Fitting an antibody to the Bacillus anthracis protein pXO2-82

How does an antibody grip a surface where aromatic and aliphatic side chains lie among charges and exposed backbone? It has to cover the oily parts while compensating the polar ones for the water they lose. That is the problem posed by our target, the uncharacterized Bacillus anthracis protein pXO2-82/BXB0112/GBAA_pXO2_0112.

Here is the target: MSQNNFYMVEHVDQVKNEVHLSKYLFNKQVIVKVSEKEAAAYAEFMNGAVEHDSIPFVKYDEERGLICE

And here is the starting antibody Fv: VH: QVQLVQSGAEVKKPGSSVKVSCKASGGSFSEDPISWVRQAPGQGLEYLGWILPLDDETKYNEKFKGRVTITADKSTSTAYMELSSLRSEDTAVYYCARLVIDLRLQSIYFYWGQGTMVTVSS VL: DVVMTQSPLSLPVTLGQPASISCRSSQSVVFSGGNTFLYWFQQRPGQSPRRLIYKASSLDSGVPDRFSGSGSGTDFTLKISRVEAEDVGVYYCMQALQGSYTFGQGTKLEIK

Computed backbone of the complex, before any changes:
Amino acid sequence: MSQNNFYMVEHVDQVKNEVHLSKYLFNKQVIVKVSEKEAAAYAEFMNGAVEHDSIPFVKYDEERGLICE
Amino acid sequence: QVQLVQSGAEVKKPGSSVKVSCKASGGSFSEDPISWVRQAPGQGLEYLGWILPLDDETKYNEKFKGRVTITADKSTSTAYMELSSLRSEDTAVYYCARLVIDLRLQSIYFYWGQGTMVTVSS
Amino acid sequence: DVVMTQSPLSLPVTLGQPASISCRSSQSVVFSGGNTFLYWFQQRPGQSPRRLIYKASSLDSGVPDRFSGSGSGTDFTLKISRVEAEDVGVYYCMQALQGSYTFGQGTKLEIK
């Protein structure tokens, strides 16, 4: 049973309040429904990662369908 | 500090199998992909496959599919690579390499084992 | 699979002179938003590969500043501004974005 895995934020859809994740090294994508506030925060996080040339890693709980970190 | 210590050199006959171990220390073993790479004498680096110990998911270079098995033992923080049906062309130094993901620094680091010489001869 | 192609494969260089190694990938190794999963390794004779450069242009800890990396998308370059005797070895580019790690063929740097 998988536990938290590393995912990268690929895209944030602030109209639909969705965070699109890509599992690192796998051909697997998930879409996480979030609140409007959370979508804005993840968009800011992704933009910050681009600005600082860092990789927007998060941890994702596959059993609960939630971003943990 | 992240370290990878591999098992010792092996001499094998054609048609047999070899299993190389890679004991990791430092970091979080279960969350770090462990890959296996080999280098035949005078040749470049050749990827064999990798495992994510967290869920035992593996991917293999198709060139070796059916002959390579990669496993991990989380209780001992040790990854294994087994190559079967050995041929003389499999003579190489076999390396494990560990990818460490650092969420705080939002970056990826690579660490290599010291290598294991496997010699296949009649 | 992403194919990584290096040139030249053999690079004889006079001590103190610059060296330049090219690496091309068959697909982009840039993740959404600009993060580049392109790495350079140095393998000295008889040793395991050593990390030199991550994210195409960032020097790894302890790597002399005579090394530099550049490029984007599919075209990347490793440069040594002034080659020293200790730089002898084989240099590999590697991508770490697409499904599995793939390496270039290696460039053997020698002092002529």

Every structure and binding effect we discuss is computed by a model, not measured. Numbering runs sequentially along each chain rather than by an antibody scheme. Antibody residues are labelled heavy or light, and all others belong to the target. Each candidate is made from the parent sequence, meaning the best design so far.

We begin with heavy E31→D in CDR-H1, whose predicted affinity stands level with that of the parent sequence. Either acid forms a salt bridge with target K59, so the extra methylene seems dispensable. A tie leaves the parent sequence unchanged.

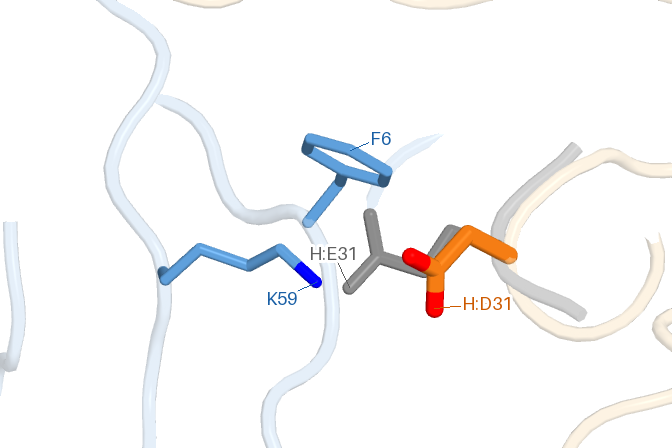
Heavy E31→D near target F6 and K59, with the old side chain gray, the new one orange and target residues blue. The close-ups each come from a single predicted structure, whose polar contacts are dashed; the text counts only contacts that most of the models share.

We assess heavy I101→V in CDR-H3, and the modelled binder performs like the parent sequence. Isoleucine rests against target F6, Y24 and F57, while the shorter valine gives up Y24. Covering the phenylalanines may be enough here.

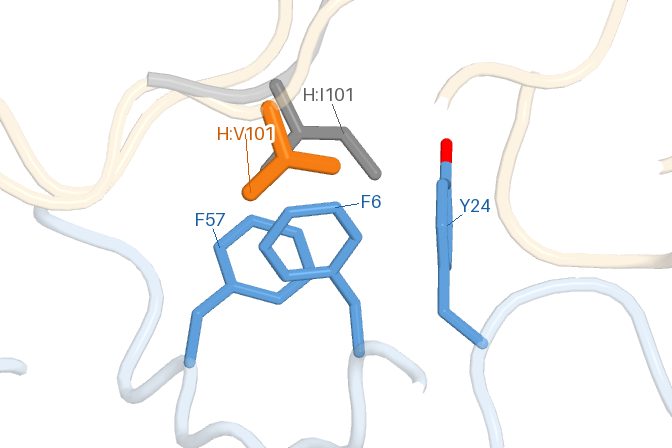
Heavy I101→V beside target F6, Y24 and F57.

Under heavy D32→N, heavy L99→M and light G99→A, the interface is expected to become neither stronger nor weaker. The CDR-H3 methionine keeps target Y24 and also reaches L25, but the asparagine only grazes F6, and the alanine, like glycine, only grazes L25. None is kept.

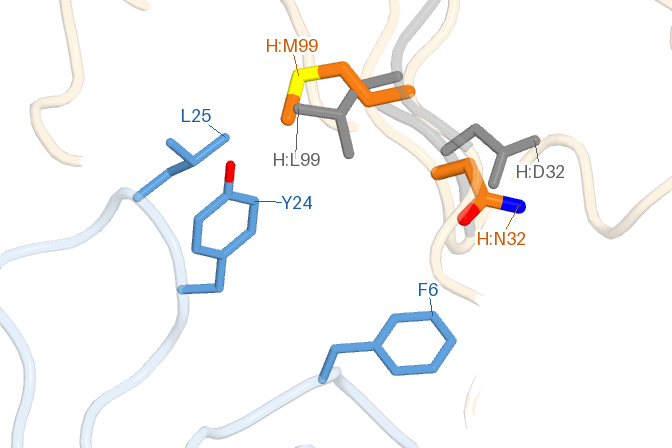
Heavy L99→M and heavy D32→N with target F6, Y24 and L25.

After heavy L54→S in CDR-H2, computed affinity is about unchanged. Leucine lies against target Q3, whereas serine just brushes N4 and N5. Neighbouring heavy D55 trades its salt bridge with target K23 for a hydrogen bond to N5, so losses and gains may cancel.

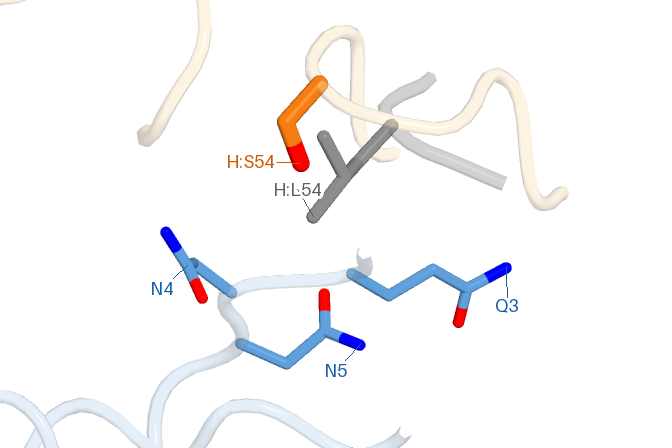
Heavy L54→S alongside target Q3, N4 and N5.

Next we assess heavy L52→V, heavy L103→F and light A96→F, and the candidate is predicted to underperform the parent sequence. Beforehand, heavy L52 touches target F26, heavy L103 touches target F6, F57 and K59, and the backbone of light A96 hydrogen-bonds to Y24. The mutant cannot be placed reliably on the target, so we discard it without a structural explanation.

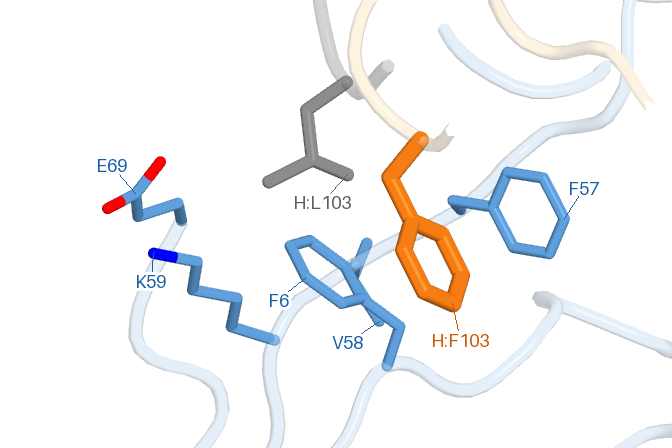
Heavy L103→F with target F6, F57, V58 and K59.

With heavy L54→Y, the modelled interface holds about the same strength. Tyrosine exchanges target Q3 for M1, S2 and N5, hydrogen-bonding to the S2 backbone, while heavy E31 loses its salt bridge. Leucine, serine and tyrosine all serve here, perhaps because the target's N-terminus can adapt.

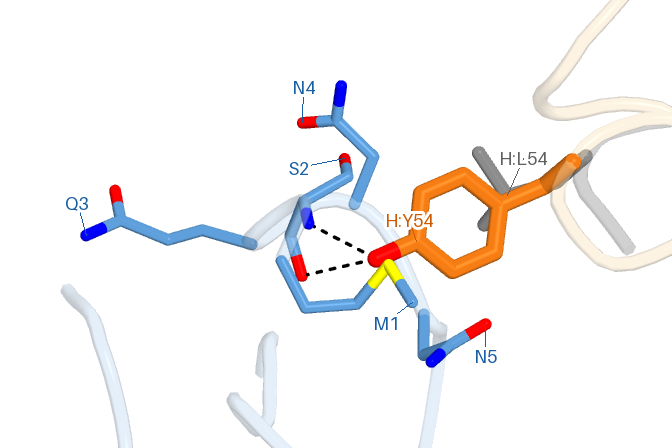
Heavy L54→Y beside target M1 through N5.

Predicted affinity after heavy I108→F in CDR-H3 matches that of the parent sequence. Both side chains meet target Y24, I55 and F57, which suggests that the ring does much the same hydrophobic job. Isoleucine stays.

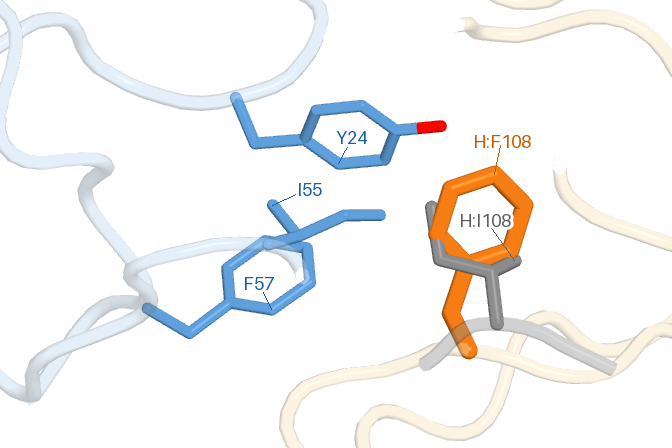
Heavy I108→F among target Y24, I55 and F57.

When we assess light S32→N in CDR-L1, the computed result is a tie. Asparagine loses serine's close packing with target E10 but preserves the hydrogen bond to its backbone, which either small polar side chain can supply.

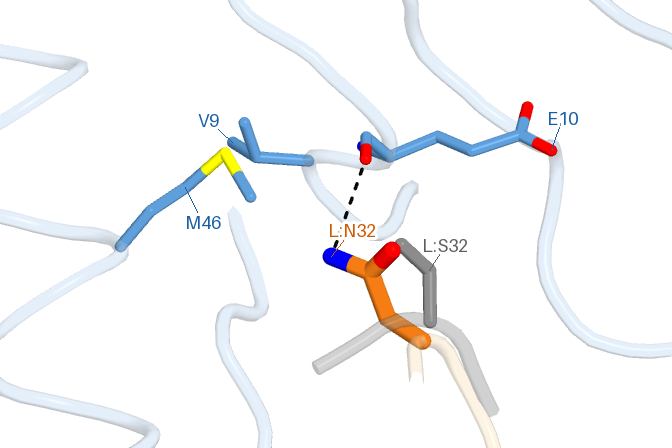
Light S32→N near target V9, E10 and M46.

Under heavy W50→M in CDR-H2, the interface is predicted to become slightly stronger. Tryptophan contacts target F26, and methionine contacts both L25 and F26. A flexible chain probably follows this hydrophobic loop more closely than a rigid ring does. This candidate becomes the parent sequence.

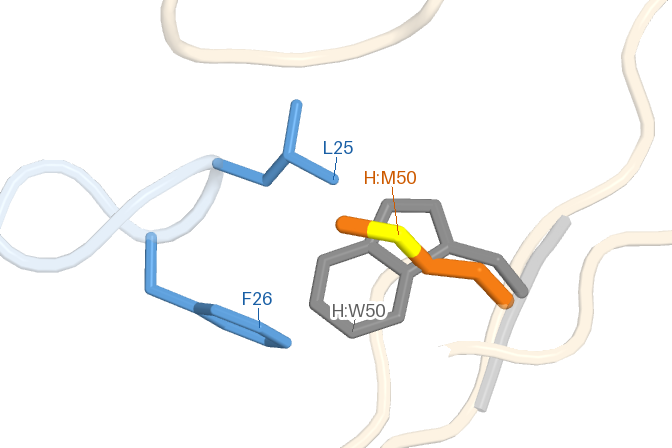
Heavy W50→M against target L25 and F26.

After heavy E31→D, light S32→N and light G99→A together, predicted affinity stands slightly above that of the parent sequence. The aspartate keeps target F6 and K59, and the asparagine keeps E10. In CDR-L3, where glycine only skims L25 and N27, alanine settles against L25 with a hydrogen bond between their backbones. That is a plausible source of the gain, but the alanine is not tested alone, and each mutation has already appeared in a tie. All three go forward.

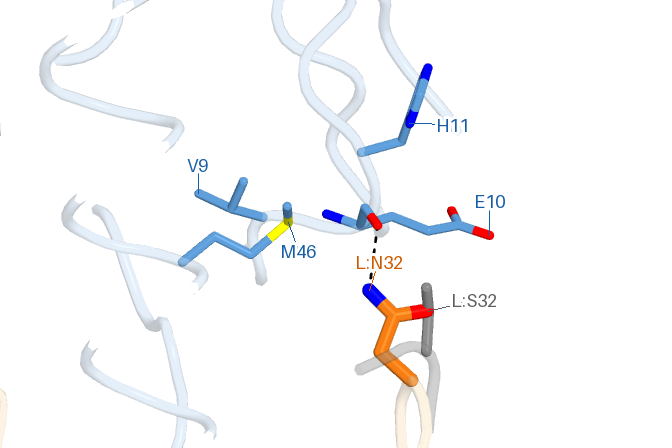
Light S32→N with target V9, E10, H11 and M46.

We assess light N35→V in CDR-L1, and the modelled binder outperforms the parent sequence. Asparagine hydrogen-bonds to the backbone of target S54 and touches I55. Valine gives up that bond and nestles along D53, S54 and I55. Presumably the amide scarcely repays the cost of shedding its water, so a compact nonpolar group does better. We keep the valine.

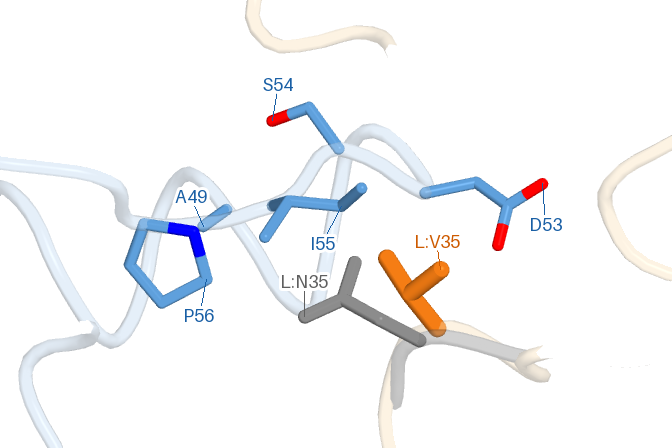
Light N35→V beside target D53, S54, I55 and P56.

Under heavy D32→N alone, the computed interface is neither stronger nor weaker. This CDR-H1 position goes from no lasting contact to a glancing one with target F6, probably too peripheral to matter.

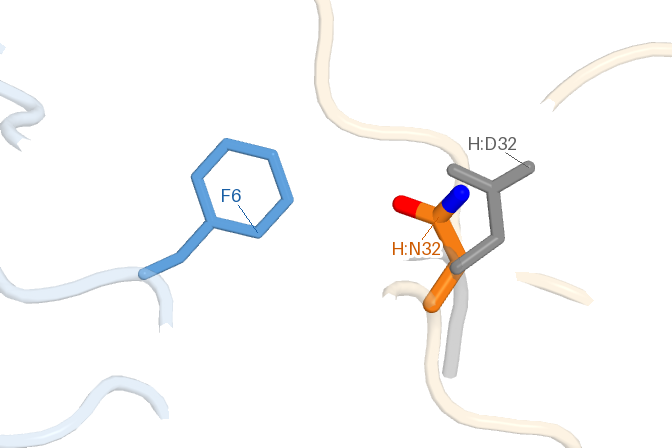
Heavy D32→N near target F6.

Predicted affinity after heavy E57→W, heavy T58→V and light A96→W falls far below that of the parent sequence. Heavy W57 touches target F26, N27 and K28 but cannot make glutamate's salt bridge to K23, and heavy V58 loses threonine's faint touch on F26. Light W96 exchanges the hydrogen bond with Y24 for one to the L25 backbone and presses against L25 and F26. The whole antibody shifts, perhaps to accommodate the added bulk, though we cannot blame any one mutation.

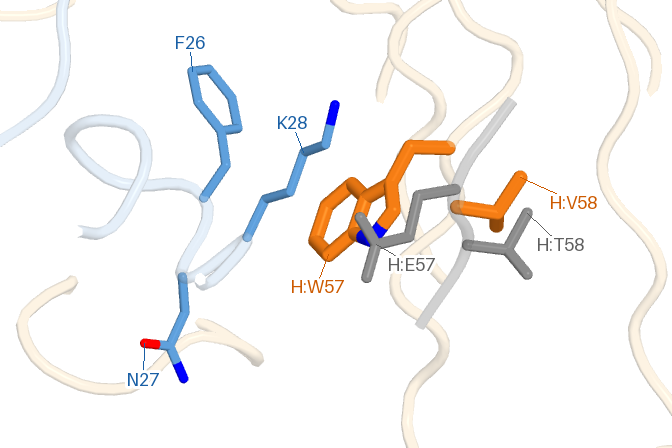
Heavy E57→W and heavy T58→V near target F26, N27 and K28, with the old binder laid onto the new pose.

Assessing light K55→R in CDR-L2, we find a predicted performance like that of the parent sequence. Arginine retains the hydrogen bond to the backbone of target D53 and adds a salt bridge, but light V35 loses touch with D53, possibly offsetting it. Lysine stays.

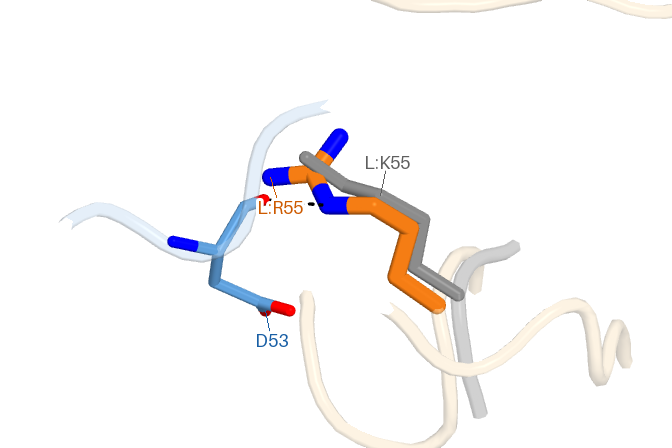
Light K55→R facing target D53.

Under heavy K59→I, heavy L103→W and light F37→Y, the interface is expected to weaken. Isoleucine touches target F26 as lysine does. Tryptophan adds target V58 to leucine's contacts, while tyrosine holds Y24 and I55 but loses M8. The salt bridge from heavy D31 also disappears. Crowding or a poorly accommodated hydroxyl could be responsible, and we drop the set.

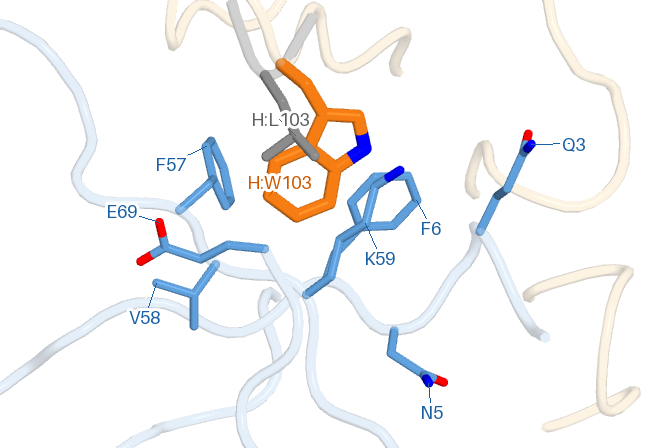
Heavy L103→W among target F6, F57, V58 and K59.

After heavy Q106→T, light G33→M and light G34→F, computed affinity stands level with that of the parent sequence. In CDR-H3, glutamine hydrogen-bonds to target S54 and the I55 backbone, whereas threonine merely leans on S54. Both CDR-L1 glycines hardly reach the target. Methionine finds no steady partner, but phenylalanine covers M46, A49, V50 and P56. New packing may be balancing lost hydrogen bonds, and nothing is carried forward.

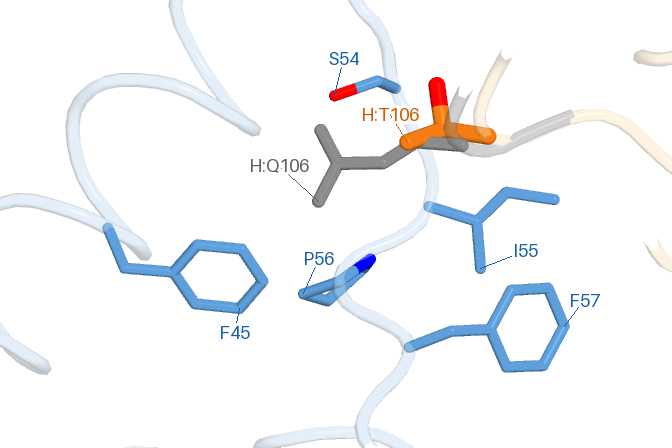
Heavy Q106→T with target F45, S54, I55 and F57.

We assess heavy L103→F by itself, and the binder is predicted to outperform the parent sequence, so we keep it. Leucine touches target F6, F57 and K59, phenylalanine retains only F57, and heavy D31 loses its salt bridge. The contacts do not readily explain the gain. It may come from favorable ring packing, or from adjustments that bring heavy P33 onto target F6 and heavy E57 into a salt bridge with K28. The earlier setback involving this mutation may therefore reflect its companions, although the parent sequence has also changed.

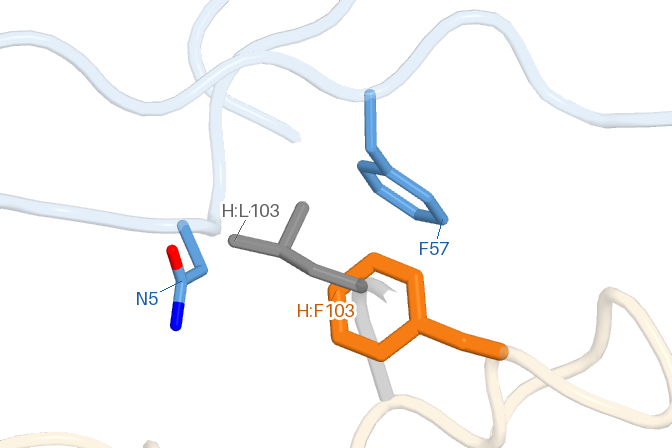
Heavy L103→F near target N5 and F57, with the old binder laid onto the new pose.

Under heavy K59→V, light F31→V and light V35→W, the modelled interface becomes far weaker. Heavy V59 still touches target F26. Light V31 keeps M8 but loses the ring's reach to E10 and P56, while light W35 stays on S54 and I55 and hydrogen-bonds through its backbone to D53. Removing one ring and inserting another may spoil the fit of CDR-L1, but their effects are not separated.

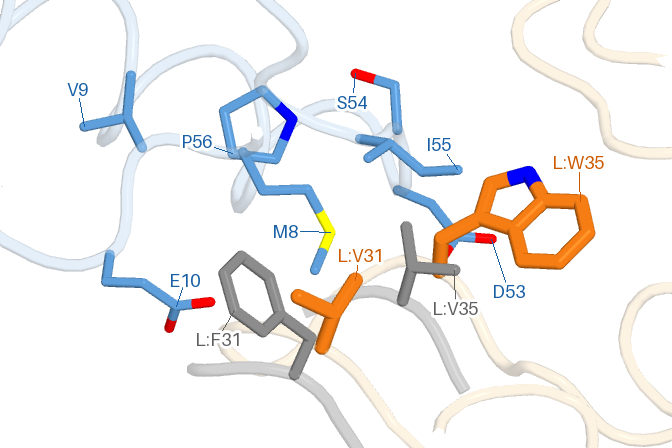
Light V35→W and light F31→V with target M8, E10 and D53 through P56.

Predicted affinity after heavy Q106→I stands below that of the parent sequence. Glutamine touches target S54 and hydrogen-bonds to the I55 backbone. Isoleucine offers only nonpolar contact with I55 and F57, and farther away heavy E57 loses its salt bridges. The hydrogen bond appears useful, and its earlier loss with threonine may have been masked by the accompanying mutations. Glutamine stays.

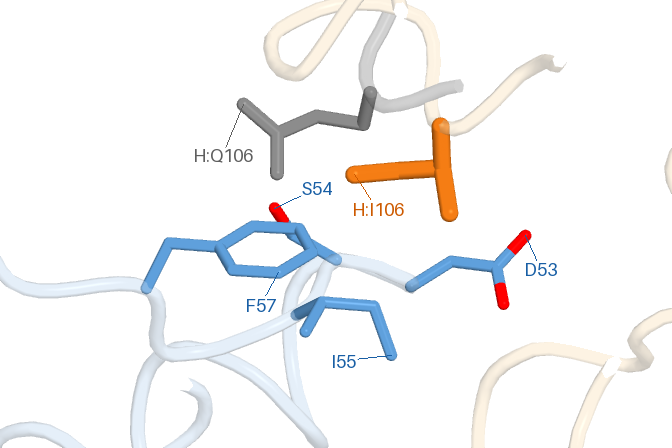
Heavy Q106→I beside target D53, S54, I55 and F57.

The best design overall carries heavy E31→D, W50→M and L103→F with light S32→N, N35→V and G99→A. It is predicted to bind far better than the starting antibody, with moderate confidence in the modelled interface.

Here is its sequence: VH: QVQLVQSGAEVKKPGSSVKVSCKASGGSFSDDPISWVRQAPGQGLEYLGMILPLDDETKYNEKFKGRVTITADKSTSTAYMELSSLRSEDTAVYYCARLVIDFRLQSIYFYWGQGTMVTVSS VL: DVVMTQSPLSLPVTLGQPASISCRSSQSVVFNGGVTFLYWFQQRPGQSPRRLIYKASSLDSGVPDRFSGSGSGTDFTLKISRVEAEDVGVYYCMQALQASYTFGQGTKLEIK

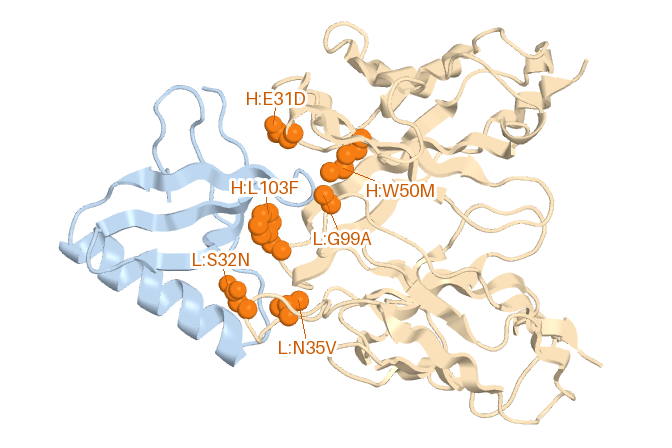
The final complex, with the target pale blue, the binder pale orange and side chains that differ from the start as orange spheres.

So what does this target want? The predictions favor well-fitted hydrophobic side chains. Around target L25 and F26, that means flexible heavy M50, supported by heavy L52, light A99 and light Y101. Target F6 and F57 take an aliphatic residue at heavy 101, with phenylalanine at heavy 103 against F57. Target Y24 takes light F37 and either isoleucine or phenylalanine at heavy 108. Compact light V35 suits the stretch from D53 to I55, and aromatic light F31 spans M8, E10 and P56.

Around that packing, the favored design keeps its polar partners: acids at heavy 55 and 57 facing target K23, a base at light 55 facing D53, and hydrogen bonds from heavy Q106 and light N32 to the target's backbone. Heavy 54 is forgiving. The predictions argue against isoleucine at heavy 106 and, less certainly because the evidence comes from combined mutations, against large aromatics at light 96 or light 35, shrinking light F31, or removing the charge of heavy E57.